The target is a DUF3347 domain-containing protein from Sphingobacterium.

Target sequence: MKRMIILVLAPLFLMACQSGTTTNKTQSEDSVSSLKDTAEVSDSGNSSPIVTAYLDLGKSLYLQDQDKIIQAANTFAKVLKVQPADNTASQEELKDIQENTTENIQHILDSKDNLIHQREHYEIISQDIYDYIKLVGVQHTLYKFECKLSSKPQIWLSDTREVQNPYLGIEKKVCGTLTETLN

Starting binder: MSEKEKRLKKGAELYYNLPYELLRFLRELEEEFAEEYEEAEDKEELKEEYREEAKEILKDYPDNQEYILAYFMKRLKRELRKRGEGGEEEEEFE

The predicted pose of the binder on its target:
């Protein structure tokens, strides 16, 4: 009845994978102003700014374009600063998710040209954004994908049914199974 | 901010700074816990079993271990809420 989970930990590699290259692509200016003027003023079925920024980052990782990855991550960090309204259900949990996602975004920003490390943090962000969506719901259909090339499947969310795996990128063989439709 | 909130915030920060493989293992434990929770005969024992597994994963981080474990336990409750299990278990731990 009780499942005993025994994990054999491989020796850790240290977190010395920080890129150390500083690309001041935090935008010399406030380049994301076009999307953040108001907190989702229109409810006519638009997506959350947080979800939109998450999806844009995933597409940039799929394309493997470092300039777009850094730009999308900067946009994402900015929209994450907008706190949930005081009357929002699960407000404290949402704030926690936003803070933790911001931490992972900072690791992506600090890792320019280290696509492997950026993708590691994106996978964690994907889990947190899924939690976010479970709390706030969706305004548009989203699709949860899974890639099981190893014993530890990687998940991501998409706004299309096309398999665009952000962990493998555009040049690799397609891997992704639709596991959930969120509507 | 209360001392409990400060400990959990520090725990979360440390949790997300773990090496990726450890972070993945902890997330996997959290999912498995939630999958087993409904059918567990002794839910408190199940929570303790998963806490001990996470503690073993964190054995090389003794200074940070208890902070990370506190946050890990909070994440176990989050996984239950995500699956719609038990309104009262929505509170922290009992």
């Amino acid at each position: 009845m009780k499942r005993m989970i025994i994990l054999v930990l491989a020796p850790l590699f240290l977190m010395a994978c920080q890129s150390g290259t500083t690309t001041n692509k935090t935008q010399s200016e406030d380049s994301v102003s076009s999307l953040k003027d108001t907190a989702e003023v229109s409810d006519s079925g638009n997506s959350s700014p947080i979800v939109t920024a998450y999806l844009d980052l995933g597409k940039s990782l799929y394309l493997q374009d470092q300039d777009k990855i850094i730009q999308a991550a900067n946009t994402f960090a900015k929209v994450l600063k907008v706190q949930p309204a005081d009357n929002t259900a699960s407000q404290e949990e949402l704030k926690d998710i936003q803070e933790n996602t911001t931490e992972n975004i900072q690791h992506i920003l600090d890792s320019k040209d280290n696509l492997i490390h950026q993708r590691e943090h994106y996978e964690i962000i994907s889990q947190d954004i899924y939690d976010y969506i479970k709390l706030v719901g969706v305004q548009h259909t989203l699709y949860k994908f899974e890639c099981k090339l190893s014993s530890k499947p990687q998940i991501w969310l998409s706004d299309t049914r096309e398999v665009q795996n952000p962990y493998l990128g555009i040049e690799k063989k397609v891997c992704g199974t639709l596991t959930e439709t969120l509507n | 901010m209360s001392e409990k909130e400060k400990r959990l915030k520090k725990g979360a920060e440390l949790y997300y700074n773990l090496p990726y493989e450890l972070l993945r293992f902890l997330r996997e434990l959290e999912e498995e816990f939630a999958e087993e929770y409904e059918e567990a005969e002794d839910k408190e024992e199940l929570k303790e079993e998963y806490r001990e597994e996470a503690k073993e994963i964190l054995k090389d981080y003794p200074d940070n271990q208890e902070y990370i474990l506190a946050y890990f336990m909070k994440r176990l409750k989050r996984e239950l809420r995500k699956r719609g299990e038990g309104g009262e278990e929505e509170e922290e731990f009992e």

Every structure and effect on binding described here comes from computation, with no experiment behind it.

Round 1 makes N17D+Y20M in the binder. N17, in helix 1, hydrogen-bonds to target E103 and H107, while Y20, in helix 2, rests on target E120 and I124. The resulting complex is predicted to be tighter than with the starting binder, so this becomes the baseline. D17 lies against H107, and M20 against E120 and H121. The binder shifts, losing a few polar contacts but bringing its Y16 onto target E103, N104 and H107. Flexible methionine may let the helices settle better, though neither substitution can be credited separately.

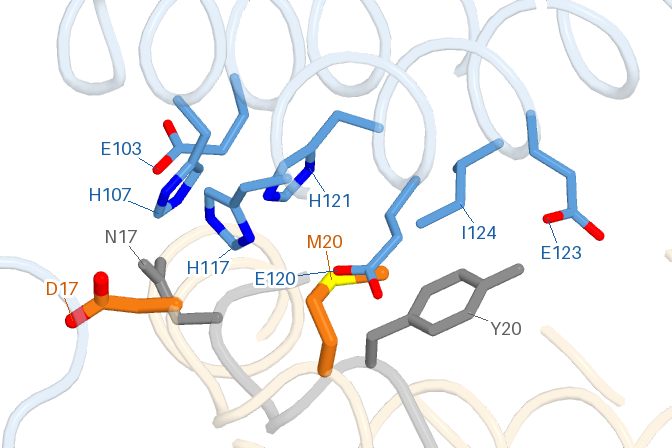
N17D+Y20M near target E103, H107, E120, H121 and I124, with old side chains gray, new ones orange and target residues blue. Only one of the repeated predictions is pictured each time, with dashes for its possible hydrogen bonds; only those that persist from model to model count as bonds in the text.

Round 2 tries D17H+E36Y. Binder D17 touches target H107, and E36, in helix 2, forms a salt bridge with target R3. Following these substitutions, the binder is expected to bind more weakly. The pose moves, H17 keeps H107 and hydrogen-bonds to E103, and Y36 meets target K2 and R3. The new contacts may not repay the loss of two acids beside basic or potentially basic partners.

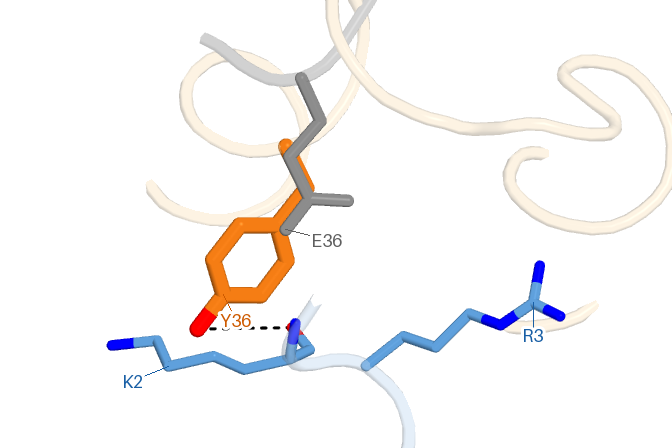
E36Y beside target K2 and R3.

Round 3 is E21I, at a helix 2 position with no lasting target contact. On its own, it appears to disfavor binding in the model. I21 finds no steady partner either, and binder D17 loses target H107. The contacts offer no clear explanation.

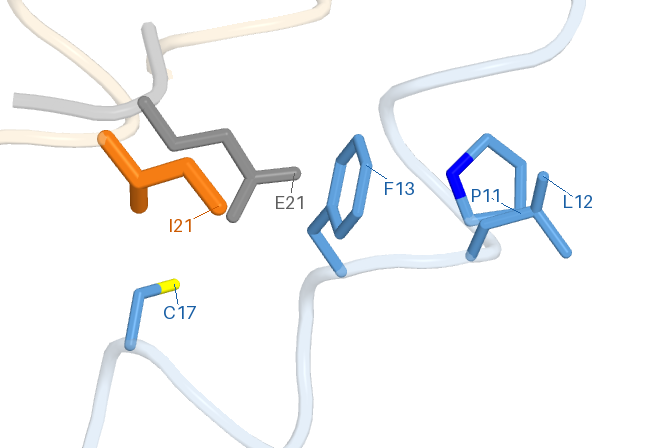
E21I with target P11, L12, F13 and C17.

Round 4, R24F, replaces the helix 2 arginine that pairs with target E123. Per the model, binding moves downward from the baseline. F24 lies against target E123, I124 and K152, but the binder shifts, its Y16 loses E103 and H107, and its E31 loses K152. A ring is probably a poor substitute for a positive charge beside E123.

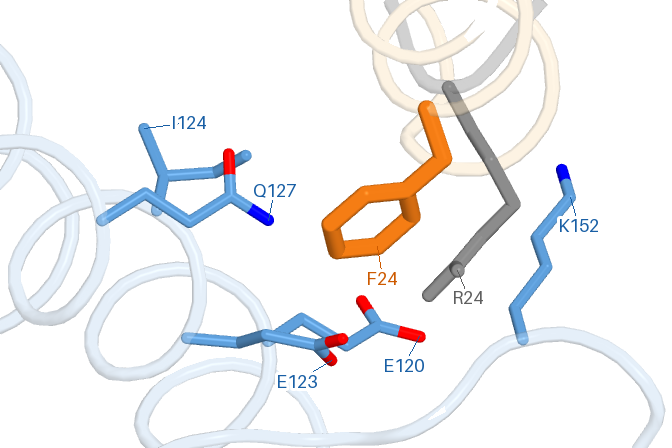
R24F among target E120, E123, I124, Q127 and K152.

Round 5 combines E53L+K74Y+R78V. Binder E53, in helix 3, pairs with target R3. In helix 4, K74 pairs with target D96, and R78 with D96, D128 and D131. Introducing all three sharply lowers the predicted affinity, and no reliable complex emerges. Stripping two positive charges from an acidic patch is a plausible cause, although the individual effects cannot be separated.

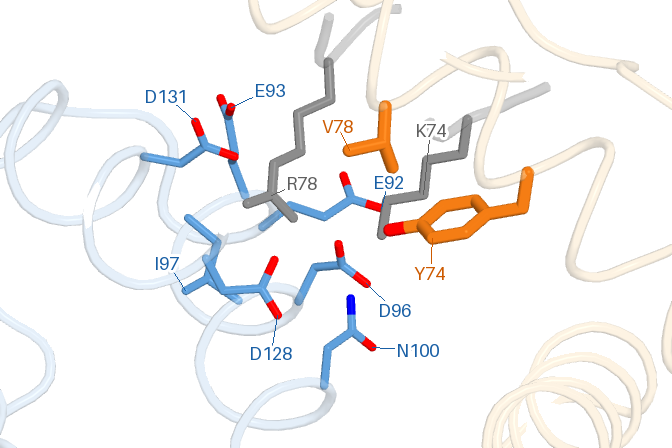
K74Y and R78V facing target E93, D96, N100, D128 and D131.

Round 6 is Y16R. This helix 1 tyrosine lies across target N100, E103 and N104, and its backbone hydrogen-bonds to H107. Taken alone, the variant is predicted to bind about as tightly as the baseline, which stays. R16 forms salt bridges with target D96 and E99 and a hydrogen bond with N100. As the binder moves, its K74 loses D96 and its D17 and L23 lose their contacts, so gains and losses may cancel.

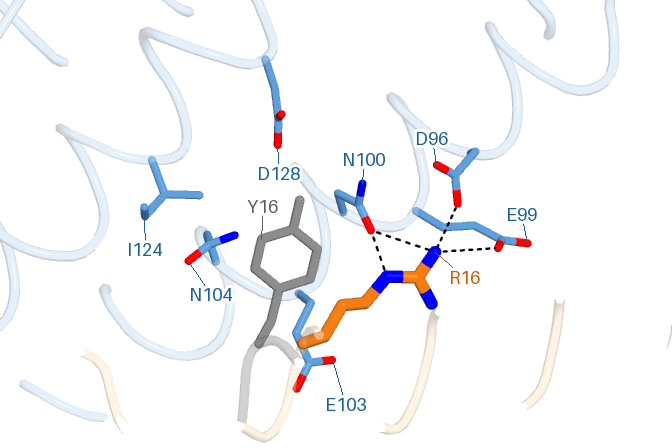
Y16R near target D96, E99, N100, E103 and N104.

Round 7 pairs E21R+E49A. Binder E21 has no regular partner, and E49, in helix 3, only grazes target R3. The modelled complex is likely no different in strength from the baseline, and the pair is not kept. Neither new residue holds a contact. In the shifted pose, binder R27 gains target D128 while D17 loses H107, perhaps an even trade.

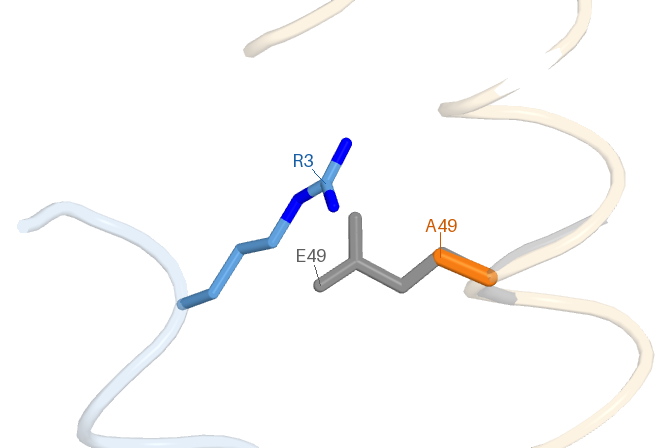
E49A beside target R3, with the old binder laid onto the new pose.

Round 8, E31Y, changes a helix 2 glutamate that forms a salt bridge with target K152. With it, the binder is predicted to hold the target more weakly. Y31 makes no stable contact, and the binder's R24 and D17 also lose target E123 and H107. The tyrosine seems to give up a useful charge pair for nothing in return.

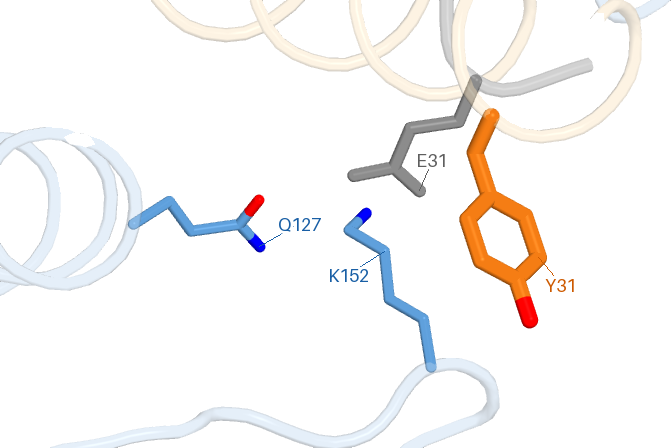
E31Y near target Q127 and K152.

Round 9 brings E49K+K74I. Binder E49 brushes target R3, and K74 pairs with target D96. Together, they appear to disfavor binding heavily in the model, which cannot place the binder with confidence. K74 was also replaced in round 5, which points toward its salt bridge mattering. However, a new lysine near R3 could be repulsive too.

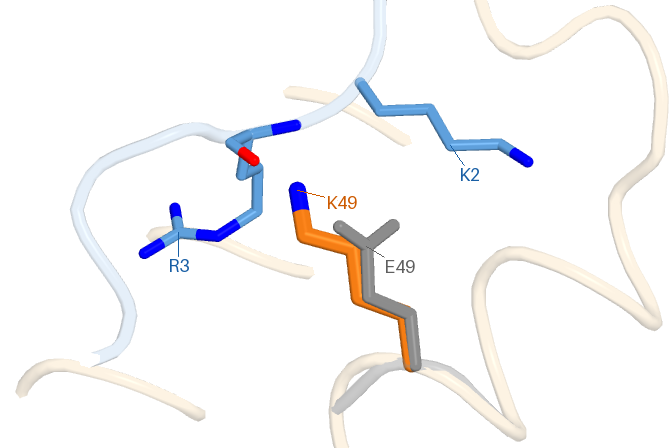
E49K near target K2 and R3, with the variant laid onto the earlier design's pose.

Round 10, E53R, reverses the charge of the binder residue paired with target R3. Computed binding moves neither up nor down, and the baseline stands. R53 has no persistent partner, while elsewhere binder R78 gains target E93 and Y16 and M20 each lose a contact. The E53 salt bridge looks dispensable, which makes helix 4 the likelier culprit in round 5.

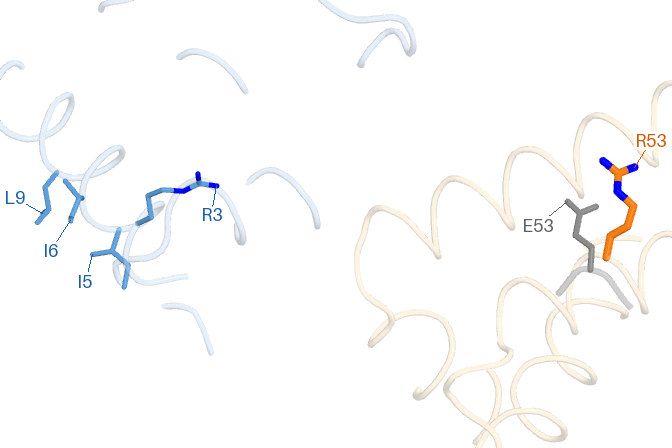
E53R with target R3, I5, I6 and L9.

Round 11 makes Y16T+R24P. Binder Y16 covers target N100, E103 and N104, and R24 pairs with target E123. Introducing the two greatly reduces the expected affinity and leaves no trustworthy pose. Threonine lacks the reach of tyrosine or arginine, while proline removes a charge and probably distorts helix 2. Either could be responsible.

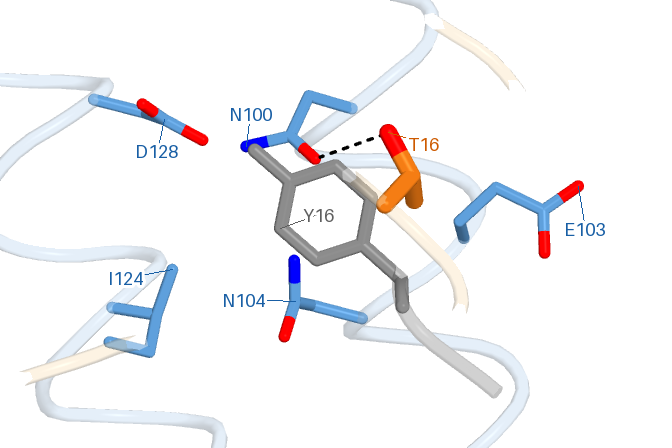
Y16T near target N100, E103, N104 and I124.

Round 12 tests E13D+D17P+E32A. In binder helix 1, E13 skims target E103 and D17 touches H107, while E32, in helix 2, skims target R3. This variant is predicted to bind far less tightly than the baseline, with no dependable binding mode. Proline cannot donate a backbone hydrogen bond and may disturb helix 1 at the interface, but it is not tested alone.

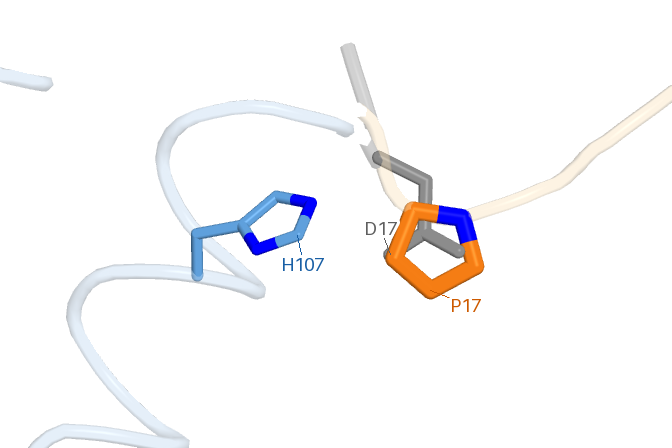
D17P beside target H107, with the variant laid onto the earlier design's pose.

Round 13 is A12R, at a helix 1 alanine that scarcely reaches target N100. The complex bearing it is likely tighter, according to the model, and it becomes the baseline. R12 lies along target E99 and N100 and forms a salt bridge with E99, although the pose shifts and binder L23 slips off target I124. The long cationic side chain probably helps by reaching an acid that alanine cannot.

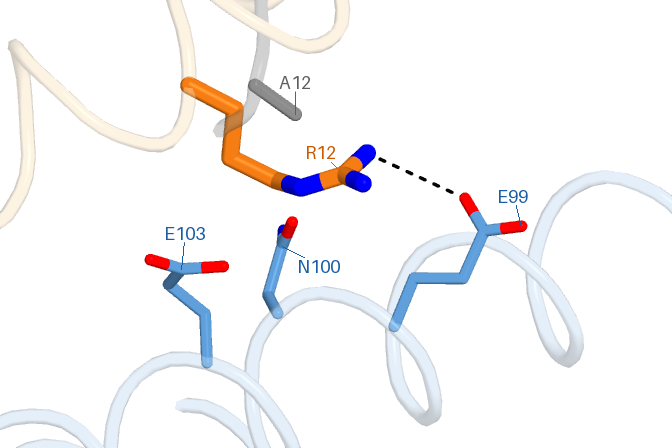
A12R facing target E99, N100 and E103.

Round 14, R75E, reverses a helix 4 charge in marginal contact with target N100. Following it, the binder is predicted to bind more strongly, and the substitution is carried forward. E75 itself still only grazes N100. The binder shifts so that its E28 pairs with target K152 and its R81 takes over the D96 salt bridge from R78. The benefit may be indirect, perhaps from easing the crowding of positive charges on helix 4.

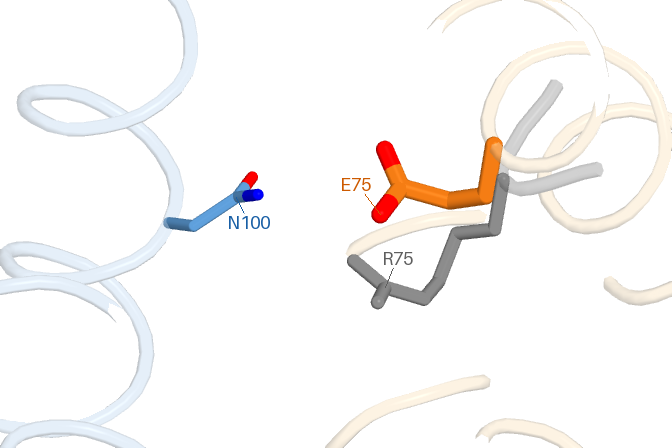
R75E beside target N100.

Round 15 combines L23I+D60K+Y71F. In the current baseline, binder L23 in helix 2 touches target I124, D60 in a loop has no steady partner, and Y71 in helix 4 hydrogen-bonds to target N100. As a set, they appear to favor binding in the model and are kept. I23, K60 and F71 only brush target I124, L14 and N100, respectively. In the adjusted pose, binder R12 hydrogen-bonds to N100, M20 regains H121 and R27 settles on I124. Better seating of these neighbors may explain the gain, which cannot be assigned to any one substitution.

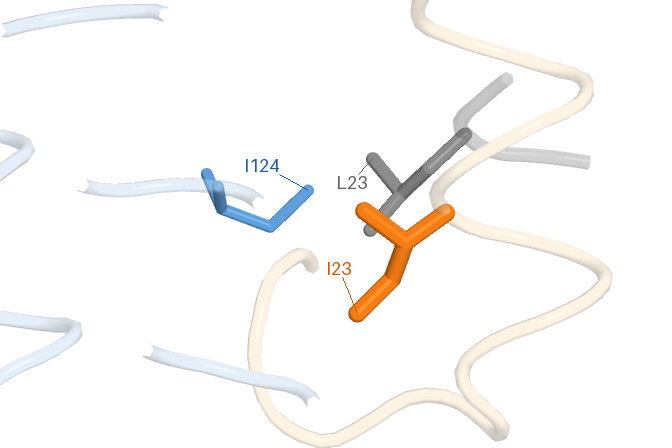
L23I beside target I124.

The best design overall carries A12R+N17D+Y20M+L23I+D60K+Y71F+R75E. It is predicted to bind far better than the starting binder, with a confidently modelled interface.

Its sequence is: MSEKEKRLKKGRELYYDLPMELIRFLRELEEEFAEEYEEAEDKEELKEEYREEAKEILKKYPDNQEYILAFFMKELKRELRKRGEGGEEEEEFE

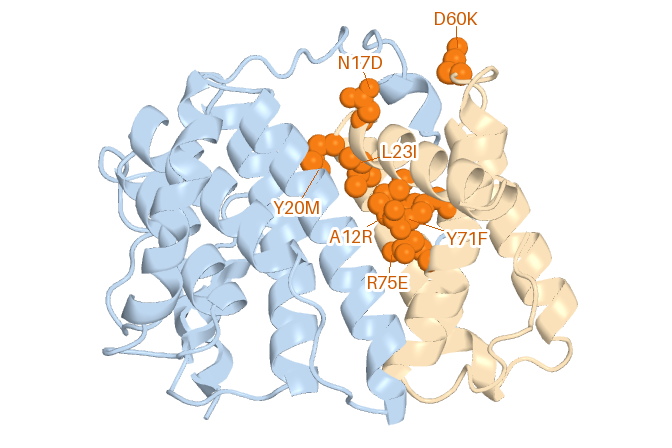
The whole final complex, with the target pale blue, the binder pale orange and side chains that differ from the start shown as orange spheres.

For this target, the predictions favor long, positively charged side chains facing its acidic helices. Binder R12 pairs with target E99 and R24 with E123, and both have support from single substitutions. Binder R27, K74, R78, R81 and K82 cover target E92, E93, D96, D128 and D131, though their individual worth is untested. Positive charge is not favored everywhere: binder position 75, beside target N100, does better as glutamate, and an acid within reach of target K152, supplied by E31 and later E28, looks useful.

Among these charges, the best model places a large side chain at binder position 16, where tyrosine covers target N100, E103, N104 and I124 and arginine does about as well. It also has D17 against target H107 and a flexible, nonpolar M20 over E120, H121 and I124. The salt bridge from binder E53 to target R3 seems optional.

The predictions argue against trading the charges at binder positions 21, 24 and 31 for bulky hydrophobic groups. With less certainty, because those substitutions came in groups, they also argue against neutralizing K74 and R78 or putting proline into the contacting helices.